Mutating a nanobody against an acyl carrier protein

The target, acyl carrier protein from Prosthecobacter: MSDTLNSVVAIIREAVPGAEINPEADGDRSFKELGIDSLDKMSLLLGIQEKWNLEFTEQEIAELNSINDICRKVG

The starting nanobody, numbered sequentially along the chain: QVQLQESGGGLVQAGGSLRLSCAASGNIRSLKAVGWYRQAPGKEREFVAAIYRPTIAFYADSVKGRFTISRDNAKNTVYLQMNSLKPEDTAVYYCASIKKDYWGQGTQVTVSS

All structures and effects on binding described here came from computation, not from experiment.

Step 1. The takeaway for Y52R, in the binder's CDR2, was that predicted binding deteriorated. In the parent, Y52 packed against the target's M42, L46 and I61, whereas the variant could not be placed on the target with confidence. A flexible, charged arginine was probably a poor substitute for an aromatic ring on this hydrophobic patch.

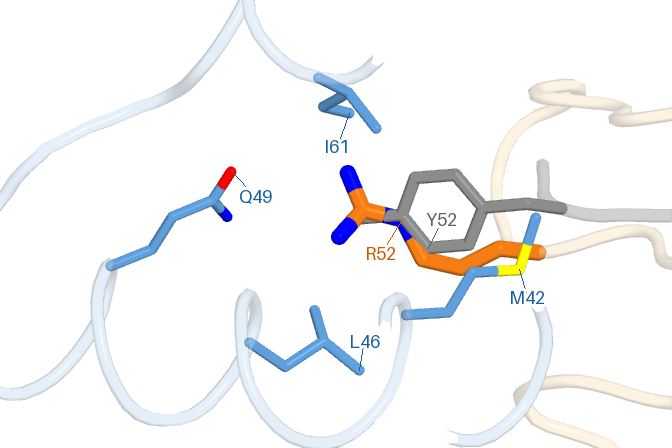
Y52R beside target M42, L46, Q49 and I61, with the old side chain gray, the new one orange and target residues blue. Throughout, dashed lines are the polar contacts of just the one model drawn; the description keeps to bonds found in a majority of the models.

Step 2. Seemingly, the variant with Y52L, I98Y and K100Y had far lower predicted affinity than the parent. No reliable pose emerged. Besides removing the ring at 52, it changed two CDR3 residues: I98, which had rested on target L39, M42, S43 and L46, and K100, which had formed salt bridges with target D37 and D40. Tyrosine cannot replace that charge, but the blame could not be divided among the mutations.

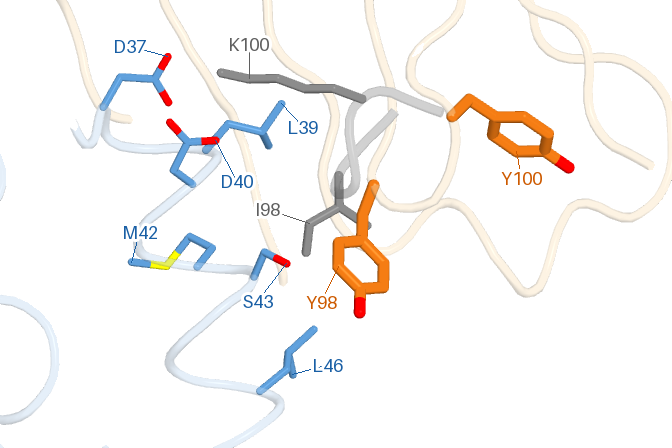
I98Y and K100Y, overlaid on the parent's pose, with target D37, L39, D40, M42, S43 and L46.

Step 3. When it came to K32Y, in the binder's CDR1, predicted binding stayed about where it was. Tyrosine leaned on target L46 just as the lysine had, suggesting that this contact needed no positive charge. Elsewhere, the backbone of binder K99 gained a hydrogen bond to target S43, while binder A50 lost contact with target L39. The parent was kept.

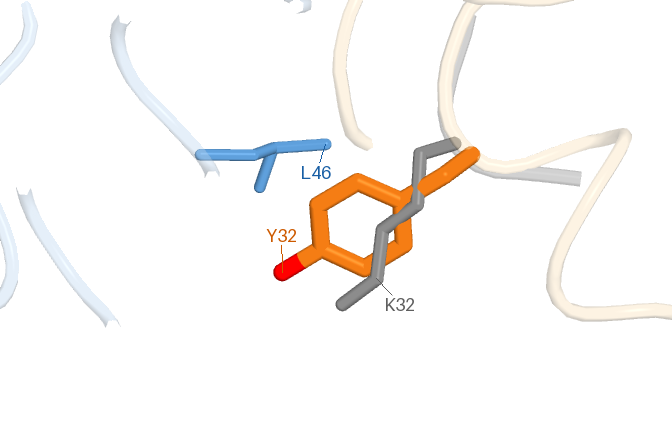
K32Y next to target L46.

Step 4. Making S97D in CDR3 compromised predicted binding. Serine and aspartate both only grazed target L39, and binder R53 gained packing against target E55, so the contacts did not explain the decline. One possibility is that an added negative charge was unwelcome in a loop that approached the target's acidic D37 and D40.

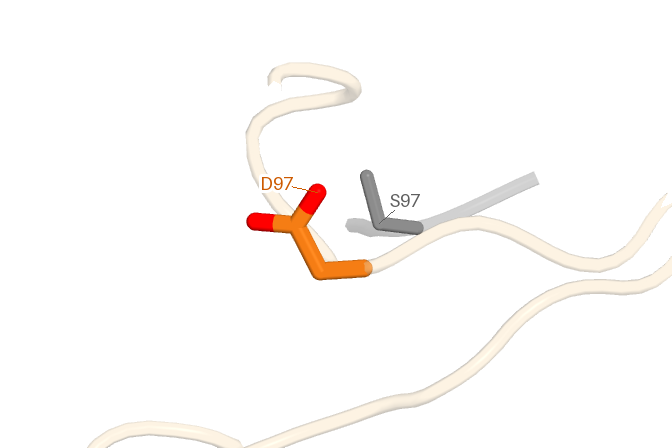
S97D, with no target residue near enough to be drawn.

Step 5. With A96E and S97Y in place, the binder fell far short of the parent in predicted binding. Both original CDR3 residues were small and had scarcely reached target L39, and the variant's placement was uncertain. Larger side chains may have disturbed the base of the loop, though neither mutation was tested alone.

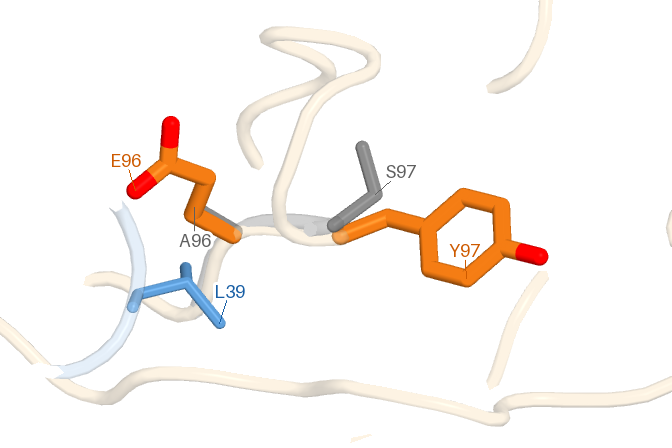
A96E and S97Y, overlaid on the parent's pose, near target L39.

Step 6. For Y52N with A96Y, the takeaway was a large loss of predicted binding. The complex could not be modelled convincingly. Small, polar asparagine would cover little of target M42, L46 and I61, while tyrosine added bulk where alanine had only brushed target L39. Either could have been responsible.

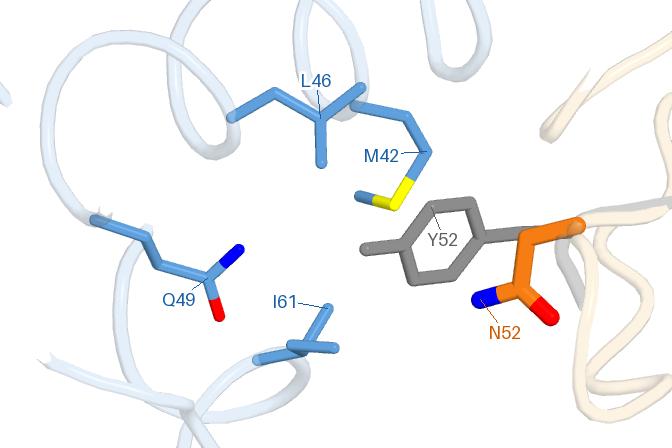
Y52N, overlaid on the parent's pose, with target M42, L46, Q49 and I61.

Step 7. The variant pairing G35F in CDR1 with F58Y in CDR2 appeared much weaker than the parent in computed affinity. It had no dependable pose. Binder G35 had lain at the edge of contact with target L39, and binder F58 against target S38 and M42. Putting a ring where glycine had no side chain was the more drastic change, but the added hydroxyl at 58 could not be cleared.

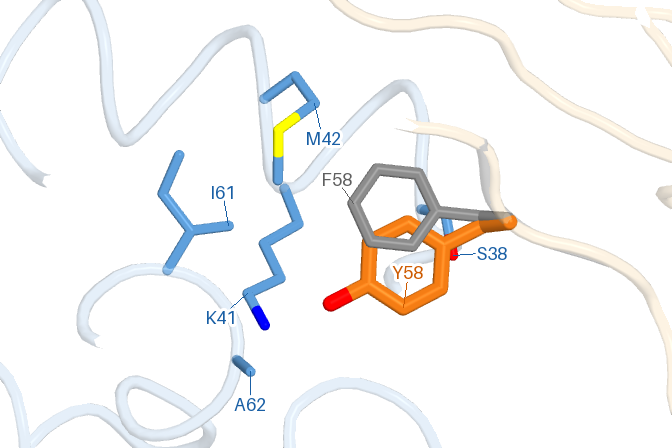
F58Y, overlaid on the parent's pose, with target S38, K41, M42, I61 and A62.

Step 8. As for P54R in CDR2 with I98V in CDR3, predicted binding got much better, and this variant became the parent. Neither proline nor arginine at 54 held a lasting contact. The shorter valine kept target L39, S43 and L46 but let go of M42, which binder A33 now touched, and binder K100 gained packing on L39. The trimmed side chain may have let the binder settle differently, or arginine may have suited the acidic target from a distance; the step did not separate these ideas.

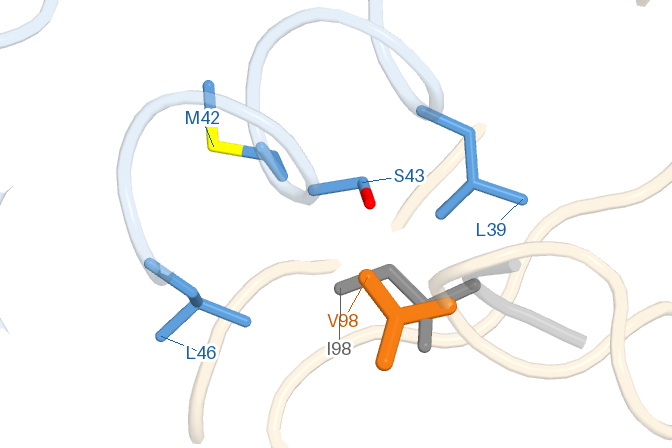
I98V among target L39, M42, S43 and L46.

Step 9. Introducing A50P, Y52K and V98L severely compromised predicted binding. The variant lacked a trustworthy pose. In the parent, binder A50 touched target L39, Y52 covered target M42 and I61, and V98 met target L39, S43 and L46. Proline could have strained the strand leading into CDR2, lysine removed the ring, and leucine changed the branching at 98, so there were several plausible causes.

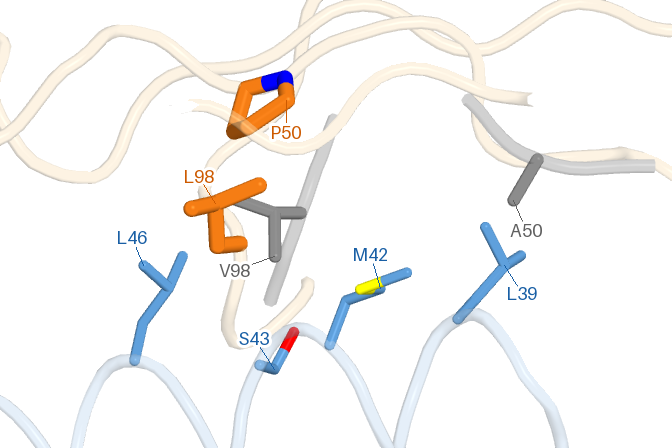
V98L and A50P with target L39, M42, S43 and L46.

Step 10. With K32A, A33P and V98I in place, the binder roughly matched the parent in predicted binding and did not replace it. Alanine gave up the contact with target L46, proline kept that with M42, and isoleucine only skimmed L39, S43 and L46. Binder K100 also left target L39. These losses may have been offset by a new hydrogen bond from binder R53 to target Q49 and a salt bridge from binder K99 to target E14.

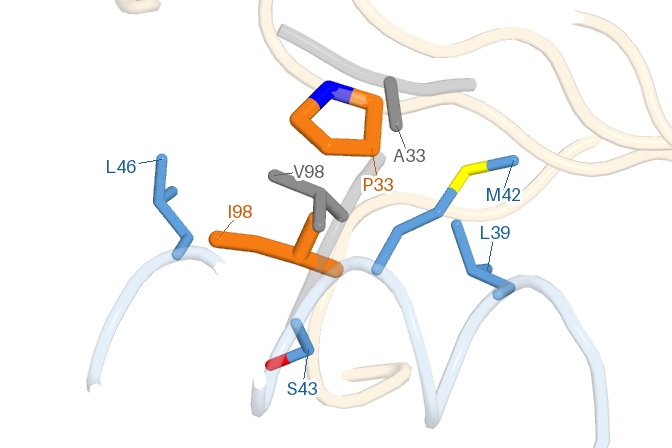
V98I and A33P with target L39, M42, S43 and L46.

Step 11. The takeaway for Y52H was that predicted binding deteriorated sharply. Histidine still reached target M42, but touched L46 instead of I61, and binder V98 and K100 both lost their packing on target L39. As a lone mutation, this was informative: a ring was apparently not enough, and tyrosine's greater reach and hydrophobic surface probably mattered.

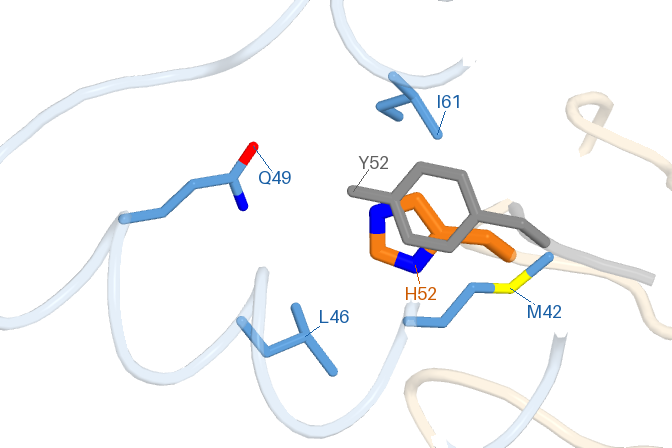
Y52H beside target M42, L46, Q49 and I61.

Step 12. The variant carrying A33P and V34M in CDR1, plus F58D, showed higher predicted affinity and became the parent. Binder D58 hydrogen-bonded to target S38 and still packed against it, giving up phenylalanine's contacts with M42 and I61. A carboxylate is a natural partner for a serine hydroxyl, and neighbors took over the hydrophobic surface: binder A50 gained target M42 and S38, and binder I56 gained target I61.

Binder P33 stayed on target M42, and M34, like the valine before it, hardly touched target L39. Binder V98 lost target L39 and L46, and the salt bridge from binder D61 to target K32 disappeared. The credit belonged to the three mutations jointly.

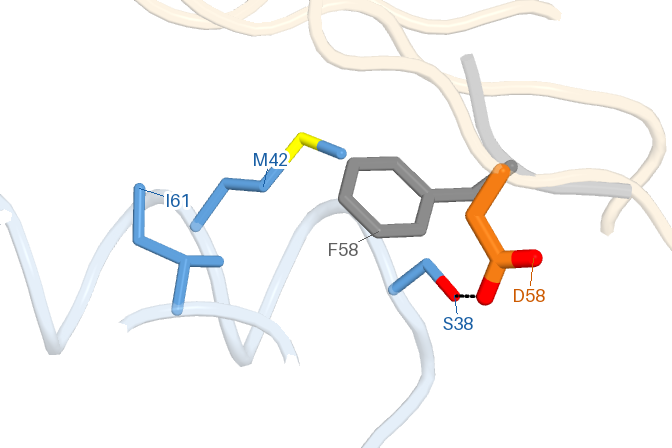
F58D with target S38, M42 and I61.

Step 13. When it came to S97E, predicted binding got much worse, and the parent stood. Glutamate, like serine, was barely within reach of target L39, but nearby binder K99 lost its packing on target A15. Together with step 4, this suggested that acids at 97 were unfavorable, perhaps by shifting CDR3 or countering its lysines.

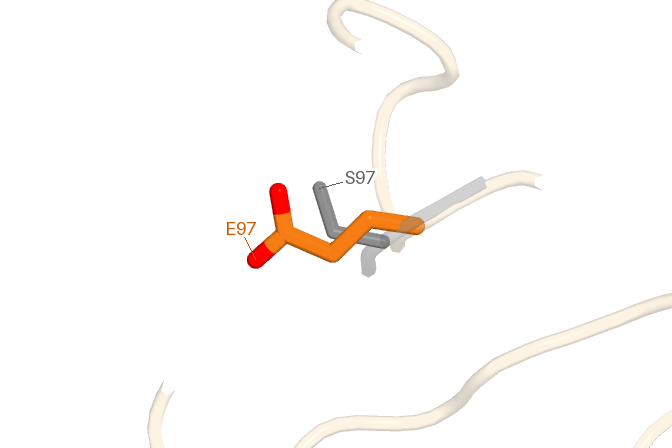
S97E, with no target residue close enough to appear.

Step 14. Making K32D in the binder improved predicted binding, and the mutation was carried forward. Lysine had packed on target L46, which aspartate only grazed. Neighboring binder P33 gained target L39, while binder I56 lost target I61. Since tyrosine at 32 had made little difference, simply removing the positive charge seemed an insufficient explanation. The short aspartate may have helped CDR1 settle against the target, though the contacts left this open.

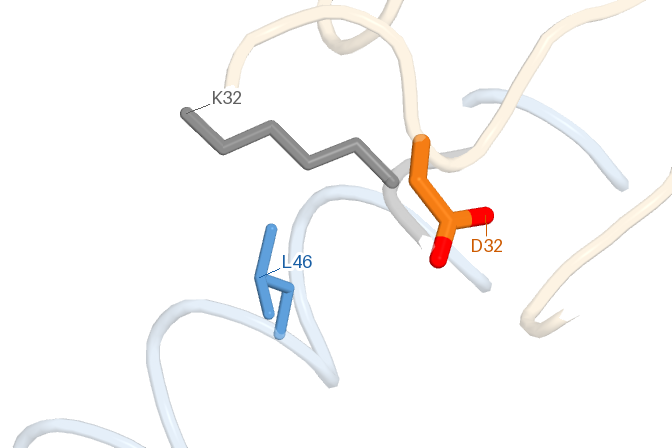
K32D next to target L46.

Step 15. With S97V, V98A and K100H in place, the binder underperformed the parent in predicted binding. Histidine offered a hydrogen bond to target D40 in place of lysine's salt bridges to D37 and D40, probably a poor trade because histidine is mostly uncharged. Alanine nearly lost target S43, and so did the loop's polar grip, as the backbone hydrogen bond from binder K99 disappeared. V97 stayed marginal to target L39. No single mutation could be held responsible.

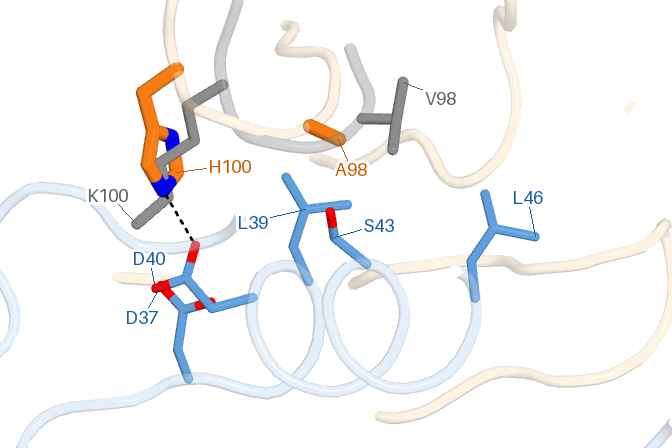
K100H and V98A with target D37, L39, D40, S43 and L46.

Step 16. For Y52I with S97T, the takeaway was a steep fall in predicted binding. By now Y52 also hydrogen-bonded to target Q49, besides packing on M42 and I61; isoleucine retained only M42. Binder A50 lost target S38 and M42, and binder R53 lost its packing on target E55. T97 remained peripheral, so the damage seemed centered on CDR2, although threonine could have contributed.

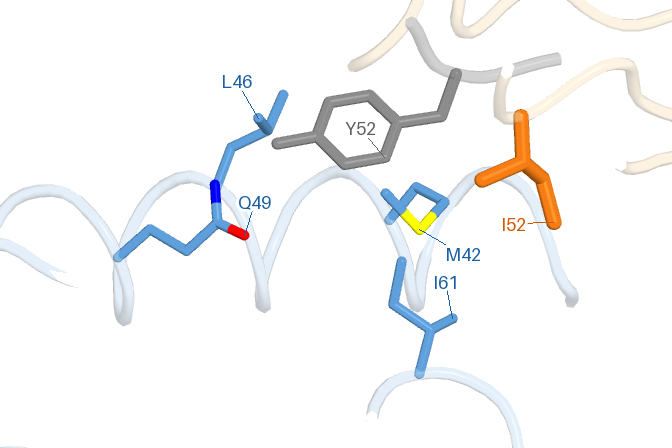
Y52I beside target M42, L46, Q49 and I61.

Step 17. Seemingly, the variant with V98I and K99R had far lower predicted affinity than the parent. Its position on the target was unresolved. Binder V98 had packed on target S43, while K99 paired with target E14, lay against A15 and hydrogen-bonded through its backbone to S43. Arginine kept the charge, but its broader tip may not have fitted. Isoleucine had been tolerated in earlier designs, which cast suspicion on K99R without isolating it.

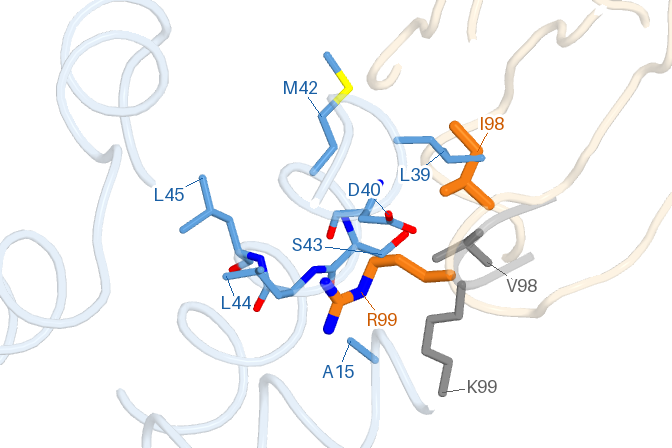
K99R and V98I, overlaid on the parent's pose, with target A15, L39, D40, M42, S43, L44 and L45.

Step 18. As for R53G in CDR2, predicted binding got much worse. Arginine had packed against target E55, formed a salt bridge with it and hydrogen-bonded to the backbone of target F56. Glycine made no stable contact. The long, positive side chain had evidently anchored CDR2 to this target loop, and glycine may also have made CDR2 floppier.

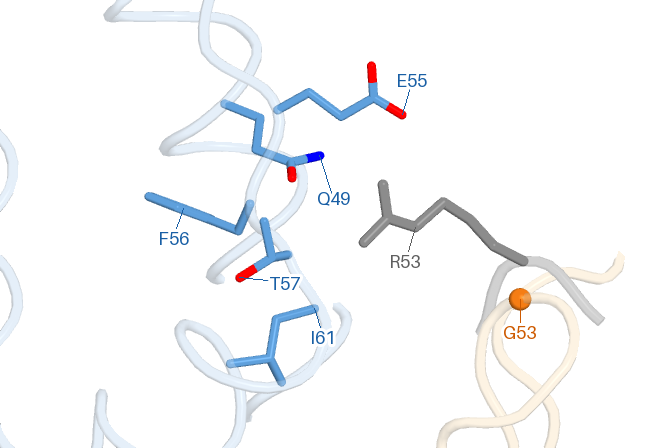
R53G with target Q49, E55, F56, T57 and I61.

The best design was the one from step 14, carrying K32D, A33P, V34M, P54R, F58D and I98V. It was predicted to bind far better than the start, with a confidently modelled interface.

Its sequence: QVQLQESGGGLVQAGGSLRLSCAASGNIRSLDPMGWYRQAPGKEREFVAAIYRRTIADYADSVKGRFTISRDNAKNTVYLQMNSLKPEDTAVYYCASVKKDYWGQGTQVTVSS

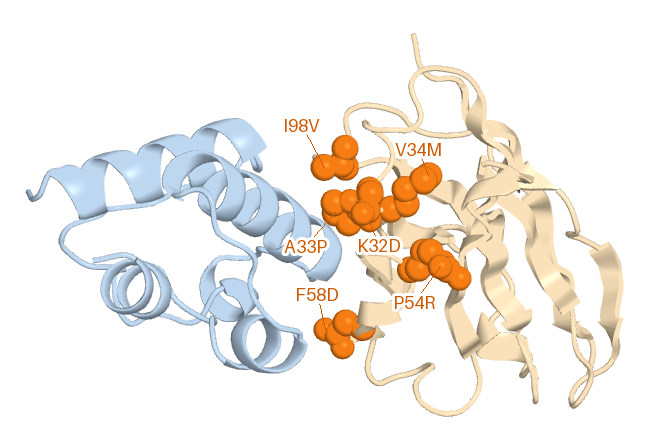
The final complex, with the target pale blue, the binder pale orange and side chains that differ from the start as orange spheres.

The predictions favor a binder that covers the target's hydrophobic L39, M42 and I61 and meets the surrounding acids with positive charges. Binder Y52 supplies a large ring for M42 and I61 and a hydrogen bond to Q49. Compact binder residues P33 and A50 cover L39 and M42, and V98 rests on target S43. Binder R53 pairs with target E55, K99 with E14, and K100 with D37 and D40. Binder D58 offers target S38 a hydrogen bond, and aspartate is the favored residue at binder position 32. Framework Y37 and F47, against target D37 to L39, and binder I56, against target E58, also contribute contacts but were never varied.

The predictions argue most clearly against replacing Y52, stripping the side chain from R53 or putting an acid at 97. More tentatively, because these mutations came in combinations, they discourage bulk at binder positions 35 and 96, proline at 50 and replacing the lysines at 99 and 100.